Shaping a nanobody against a transposase

The target is a transposase from Pseudomonadota, or possibly one domain of it: MPTLEYVRSEIERMRAQIGRQRKEILQLQRAGIGTASAEALLARMQAKVDHLVVQRDEMKKADPPGTRKRVLGGRKW

The starting binder is a nanobody, numbered sequentially along its chain: EVQLVESGGGLVKPGGSLRLSCAASGRTISTFILAWFRQAPGKEREFVSAIDWIGITSYADSVKGRFTISRDNAKNSLYLQMNSLRAEDTAVYYCAAVELLSGSPSGNAKFYWGQGTLVTVSS

Co-folded model of the target and the binder:
């Protein structure tokens, strides 16, 4: 059901969210607010990205990107 | 477009108790971190207590064992039960709601603040 393009875009989106969450954790720390639940959420986001990376790599093996990689100028397409 | 309104402040003698309430409107805050801060005259605003979206609480050392934070997501509200009050607890108490991952491109947590309620602990 999900395409390789979808999985790649989810990885990029989740990595951006991880970056934002790290900055937000620092802001909570500066305010004196406990961060345990925010850090637990961050760990789950990281674990989800790791899973998506494995999924992306398995999909690459099943559908090699090389079928159109030779185009005029030697580019893969 | 979260509005927060505190209530329950007043004058109380040392050793007494008060219960503060904070009502939120505009949006449901069930996924927010909710917190109380306070500011005494001539001092910086300081953290008092927080409760997150799964109910984990934290407290400043100065209030541990005396104050209890709670939330009621059905009423979109936050509470602070203050027991064994001391003169040092005299301050304006502020309700705060903190939204994480709001979609802001800067990655800044969004803080919403109430206008405060005055608590005076005096003989």
């Amino acid at each position: 059901m999900p395409t390789l393009e979808y999985v790649r875009s989810e990885i990029e989106r989740m990595r951006a969210q991880i970056g934002r969450q790290r900055k937000e954790i620092l802001q909570l720390q500066r305010a004196g607010i406990g961060t345990a639940s925010a850090e637990a959420l961050l760990a789950r986001m990281q674990a989800k990205v790791d899973h998506l990376v494995v999924q992306r790599d398995e999909m690459k093996k099943a559908d090699p990107p090389g079928t159109r990689k030779r185009v005029l100028g030697g580019r893969k397409w | 477009e979260v509005q927060l309104v505190e209530s329950g402040g007043g004058l109380v003698k040392p050793g007494g108790s008060l219960r503060l309430s904070c009502a939120a409107s505009g949006r449901t805050i069930s996924t927010f971190i909710l917190a109380w801060f306070r500011q005494a005259p001539g001092k910086e605003r300081e953290f008092v207590s927080a409760i997150d979206w799964i109910g984990i609480t934290s407290y400043a050392d100065s209030v541990k064992g005396r104050f209890t934070i709670s939330r009621d997501n059905a009423k979109n509200s936050l509470y602070l039960q203050m027991n064994s009050l001391r003169a040092e607890d005299t301050a304006v108490y502020y309700c705060a709601a903190v939204e994480l991952l709001s979609g802001s491109p800067s990655g800044n947590a969004k803080f919403y603040w109430g206008q405060g309620t005055l608590v005076t602990v005096s003989s």

The site spans a helix bearing Arg20, Gln21, Glu24, Gln27, Leu28 and Ala31, a loop of Gly32, Ile33 and Gly34, and a helical stretch from Ala36 to Ala38. At the start, the binder's CDR3 loop lies along the first helix, its framework residues Phe37 and Phe47 cover the target's Ile33, and its CDR2 loop meets Ser37. None of these binders has been made or tested, so all structures and outcomes are computed predictions.

What happens if the first step is L101R, in CDR3? The mutation is expected to help, and this design becomes the current lead. Arginine gives up leucine's packing against the target's Gln21 but keeps the backbone hydrogen bond to Glu24. Next door, the binder's Ser102 gains hydrogen bonds to Arg20 and Gln21, which may outweigh the loss of the bond from Asn108 to the target's Gln27.

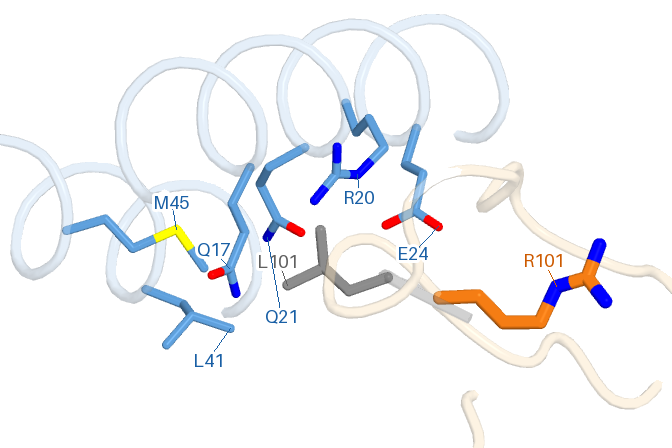
L101R, with the old side chain gray, the new one orange, and target residues including Arg20, Gln21 and Glu24 blue. The close-ups each come from a single predicted structure, whose polar contacts are dashed; a bond that most other predictions lack is treated as absent in the text.

How about A50M, V98D and A109N together? They are expected to hurt badly, and no reliable binding pose emerges. In the lead, Ala50 rests against the target's Ile33, Val98 grazes Leu28 and Ile33, and Ala109 fits against Glu24. Larger side chains may crowd these spots, and aspartate would bring charge to a greasy patch.

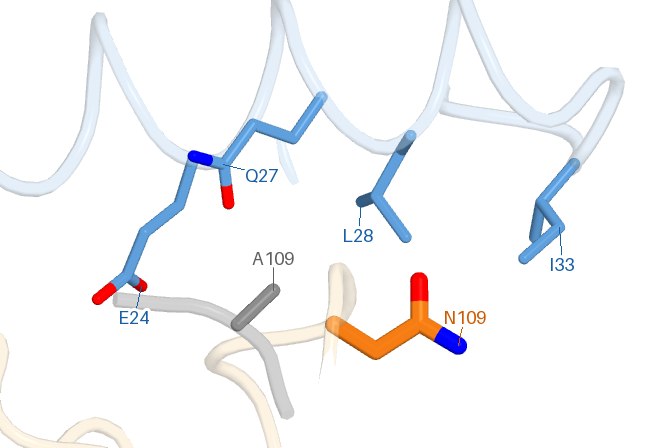
A109N beside the target's Glu24, Gln27 and Leu28.

Now, what do I54Y, I56L and S102K do? This step is expected to hurt greatly, leaving the binder's placement uncertain. Both isoleucines only brush the target's Ser37, whereas Ser102 bonds with Arg20, Gln21 and Glu24. Replacing that small hydroxyl side chain with long, positive lysine near Arg20 is a plausible cause.

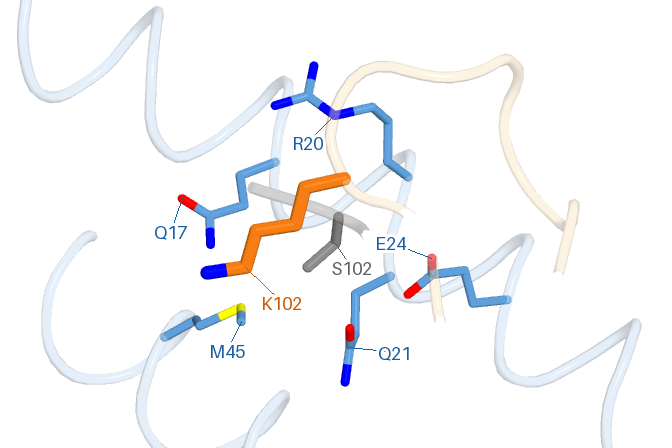
S102K laid onto the lead's pose, near the target's Arg20, Gln21 and Glu24.

Where does the pair A50V and L100I take us? It too is expected to hurt severely, with no dependable pose. Ala50 lies against the target's Ile33, and Leu100 against Glu24 and Leu28. Both replacements stay hydrophobic but branch close to the backbone, so the trouble may be shape.

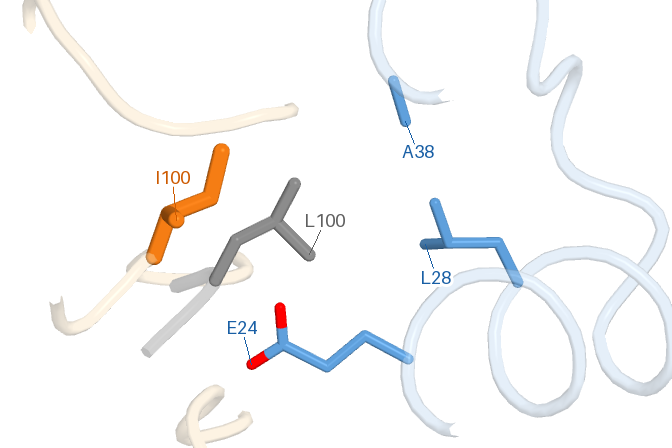
L100I laid onto the lead's pose, near the target's Glu24, Leu28 and Ala38.

What if CDR3 takes S102N, N108K and A109H? The set is expected to hurt sharply, and the complex becomes uncertain. Asn108 hardly meets the target, but Ser102 and Ala109 sit close enough for backbone hydrogen bonds with its Glu24. Bulkier residues might push CDR3 off the helix.

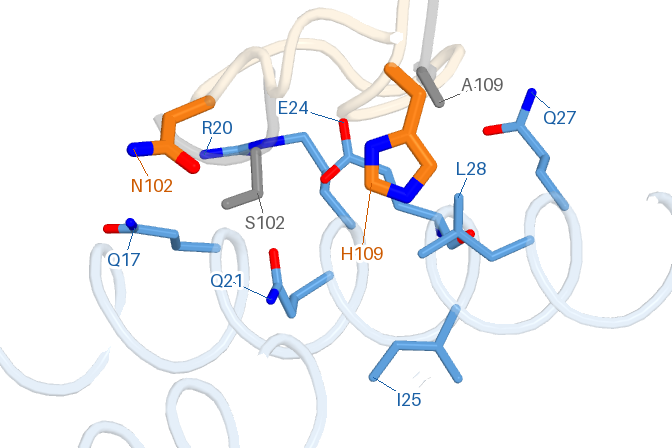
A109H and S102N laid onto the lead's pose, along the target's Arg20, Glu24 and Gln27.

And how do F32L, I54G and N108Y fare? They are expected to hurt a great deal, yielding no trustworthy pose. Phe32 has no steady target contact, Ile54 skims Ser37, and Asn108 skims Lys23, Glu24 and Gln27. Such light contacts do not explain the result.

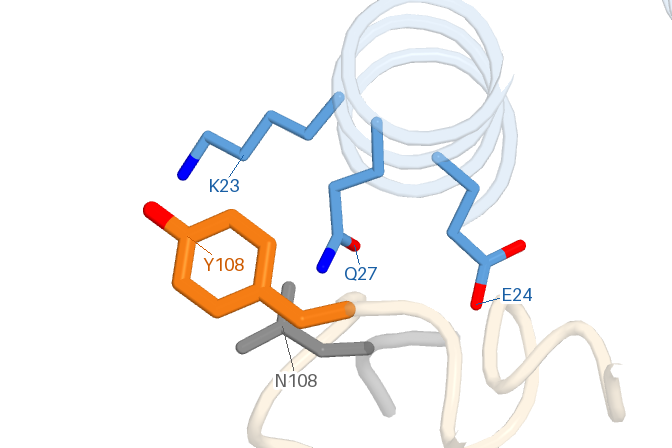
N108Y beside the target's Lys23, Glu24 and Gln27.

What follows from E99D, R101L and G103N? The combination is expected to hurt heavily, and the binder finds no clear position. Glu99 and Gly103 make only glancing contact, while R101L undoes the earlier gain. The starting design binds in the model with Leu101, so altered CDR3 shape from the other mutations may contribute.

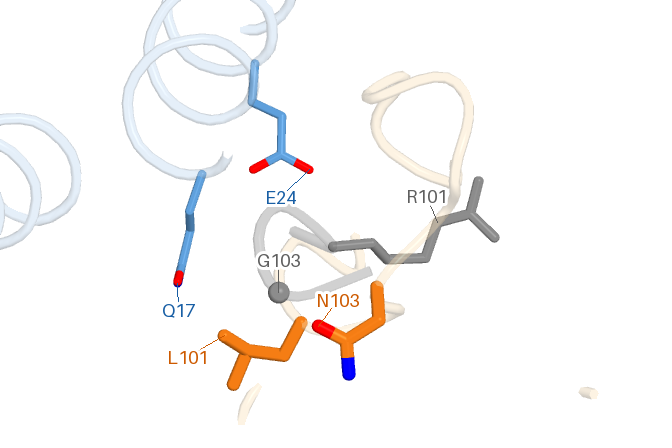
R101L and G103N laid onto the lead's pose, near the target's Gln17 and Glu24.

What would you guess for A35V, S58T and L100K? These are expected to hurt badly, again without a reliable pose. Ala35 and Ser58 only graze the target's loop. Lysine at 100 could in principle pair with the target's Glu24, but its charge may sit poorly where leucine meets Leu28.

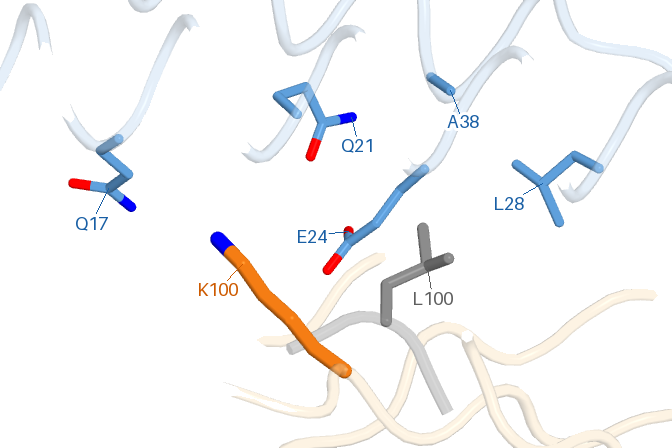
L100K among the target's Gln21, Glu24 and Leu28.

How does the design respond to W53Y and S58W in CDR2? The pair is expected to hurt greatly, and no convincing complex forms. Trp53 covers the target's Ser37 and Ala38, and tyrosine offers less surface. Tryptophan at 58 may also be too large for the space beside the target's Gly34.

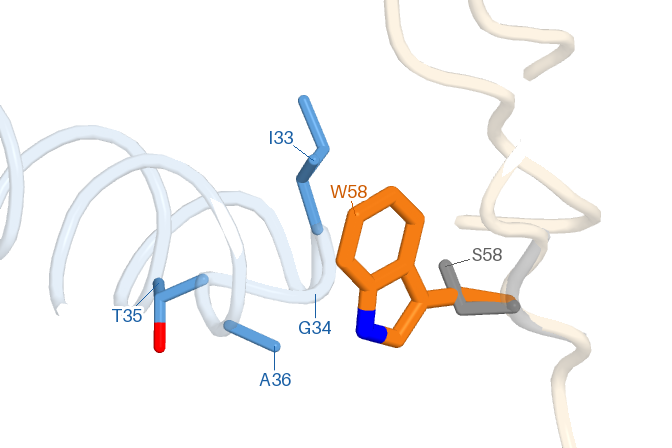
S58W laid onto the lead's pose, by the target's Ile33 through Ala36.

What about D52N, R101L and N108M? This step is expected to hurt severely, leaving the pose unresolved. Asp52 hydrogen-bonds to the target's Ser37, and neutral asparagine may be a poorer partner. Yet Arg101 and the lightly touching Asn108 also change, so the blame cannot be assigned.

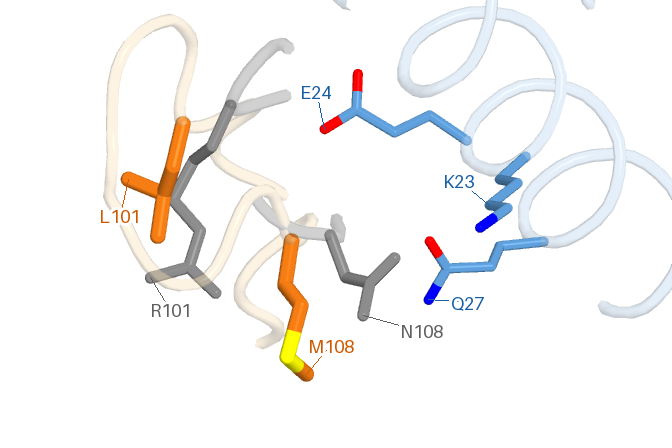
N108M and R101L laid onto the lead's pose, near the target's Lys23, Glu24 and Gln27.

What comes of T31N, I54E and G103Y? Together they are expected to help, and all three pass into the current lead. Position 31 still has no steady contact, 54 still brushes the target's Ser37, and 103 still brushes Gln17 and Arg20. The contacts leave this gain unexplained.

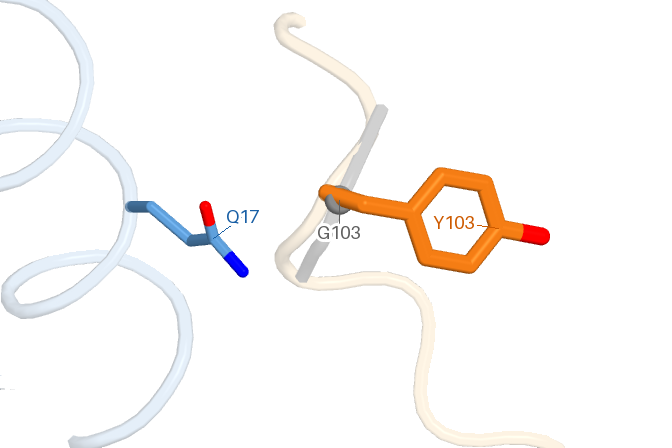
G103Y beside the target's Gln17.

And if we add S58N and A109L? This pair is also expected to help, and both join the current lead. Ser58 by now hydrogen-bonds to the backbone of the target's Gly34, and asparagine's longer amide reaches Gly32 as well. Leu109 loses alanine's backbone bond to Gln27 but keeps the one to Glu24, and extends its packing to Gln27 and Leu28.

Elsewhere, the binder's Ile33 gains contact with the target's Ile33, while Phe37 and Phe111 let go of Ala31, and Leu100 of Leu28. Either mutation, or both, could account for the net gain.

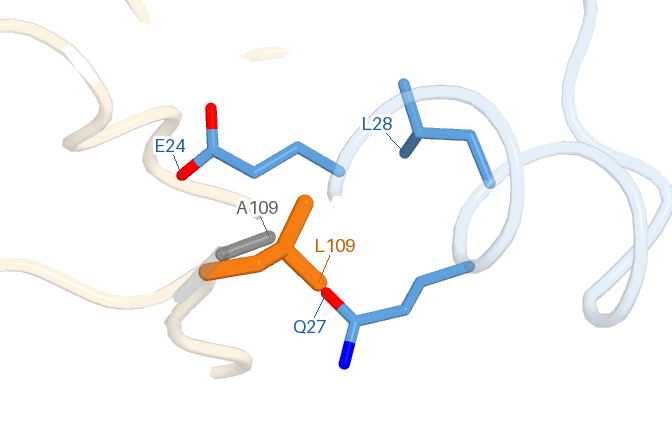
A109L against the target's Glu24, Gln27 and Leu28.

What is the effect of N58T and R101Y? They are expected to hurt sharply. Thr58 merely rests on the target's Gly34, without asparagine's hydrogen bonds. Tyr101 bonds to Gln21 and packs against it, Leu41 and Met45, while Glu54 gains a bond to Ser37 and Leu109 to Gln27. However, the binder's Ser102 loses its bonds to Arg20 and Gln21, which suggests that the polar contacts lost at 58 and 102 matter more than the additions.

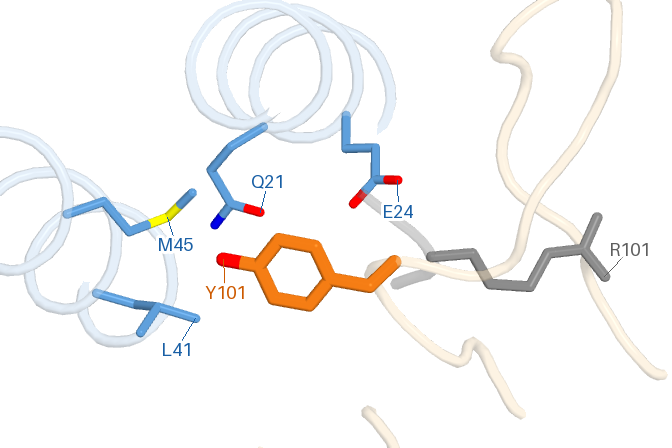
R101Y among the target's Gln21, Glu24, Leu41 and Met45.

How do I56L, N58H and L100F compare with the lead? The trio is expected to hurt heavily, with no dependable pose. Ile56 only skims the target's Ala36 and Ser37. Histidine may miss the backbone groups that Asn58 reaches, and phenylalanine may not fit leucine's place against the target's Glu24.

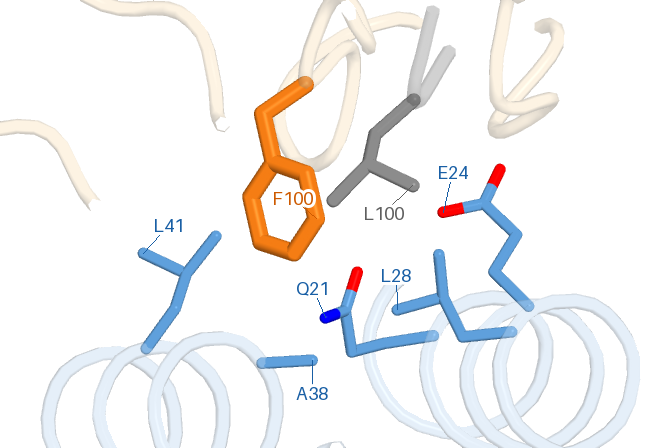
L100F among the target's Glu24, Leu28 and Leu41.

What do A35V and Y103A bring? They are expected to make little difference, so the current lead stays. Val35 gains packing against the target's Ile33 as the binder's Ala50 loses it, and Ala103 grazes Gln17 and Arg20 just as tyrosine does. The ring at 103 therefore seems dispensable.

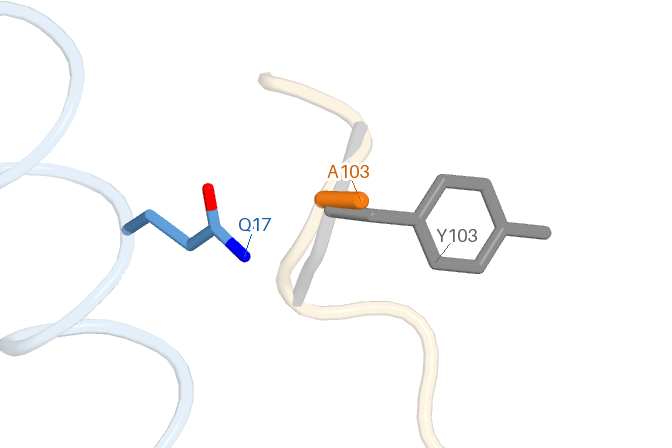
Y103A beside the target's Gln17.

What happens with W53Y, N58H and Y103D? They are expected to hurt badly, and the placement becomes unreliable. Tyr103 has little contact to lose, but Trp53 covers the target's Ser37 and Ala38, and Asn58 bonds to its loop. Each of the latter two replacements also appears in an earlier losing step, though never alone.

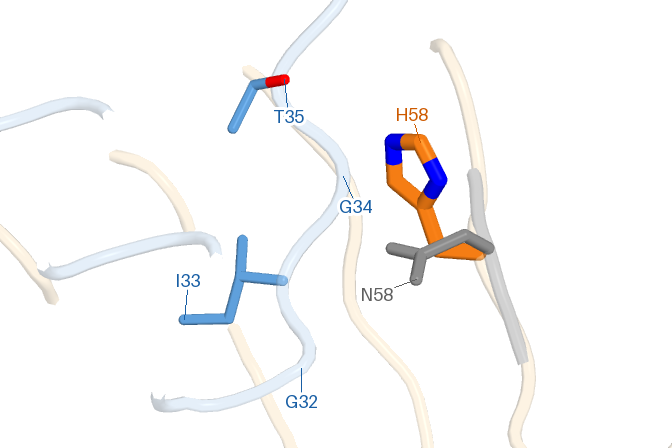
N58H laid onto the lead's pose, by the target's Gly32 through Thr35.

The best design carries T31N, I54E, N58 from S58N, L101R, G103Y and A109L. Its modelled interface is confident, and it is predicted to bind far better than the start: EVQLVESGGGLVKPGGSLRLSCAASGRTISNFILAWFRQAPGKEREFVSAIDWEGITNYADSVKGRFTISRDNAKNSLYLQMNSLRAEDTAVYYCAAVELRSYSPSGNLKFYWGQGTLVTVSS

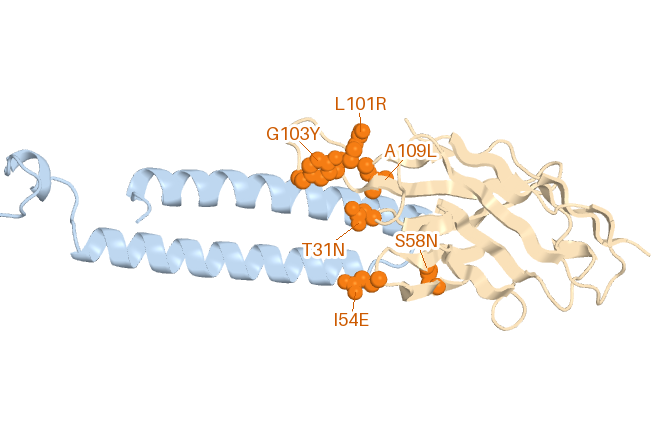
The final complex, with the target pale blue, the binder pale orange, and side chains that differ from the start as orange spheres.

So what does this target want from a binder? Along its first helix, the predictions favor a close-fitting CDR3, held by backbone hydrogen bonds from Arg101, Ser102, Ser104 and Leu109 to Arg20 or Glu24. That means arginine at 101, a small polar serine at 102, and leucines for packing at 100 and 109.

Around the target's Ile33, they favor a hydrophobic cradle made of the binder's Ile33, Phe47, Ala50 and Phe111, with an amide at 58 to reach the loop backbone. At the target's Ser37 and Ala38, they favor a hydrogen-bonding aspartate at 52 and a broad tryptophan at 53.

The predictions disfavor designs that enlarge 50 or 102, replace Asp52, Trp53 or Leu100, or put threonine or a ring at 58. Those mutations always come with others, so each warning is an inference.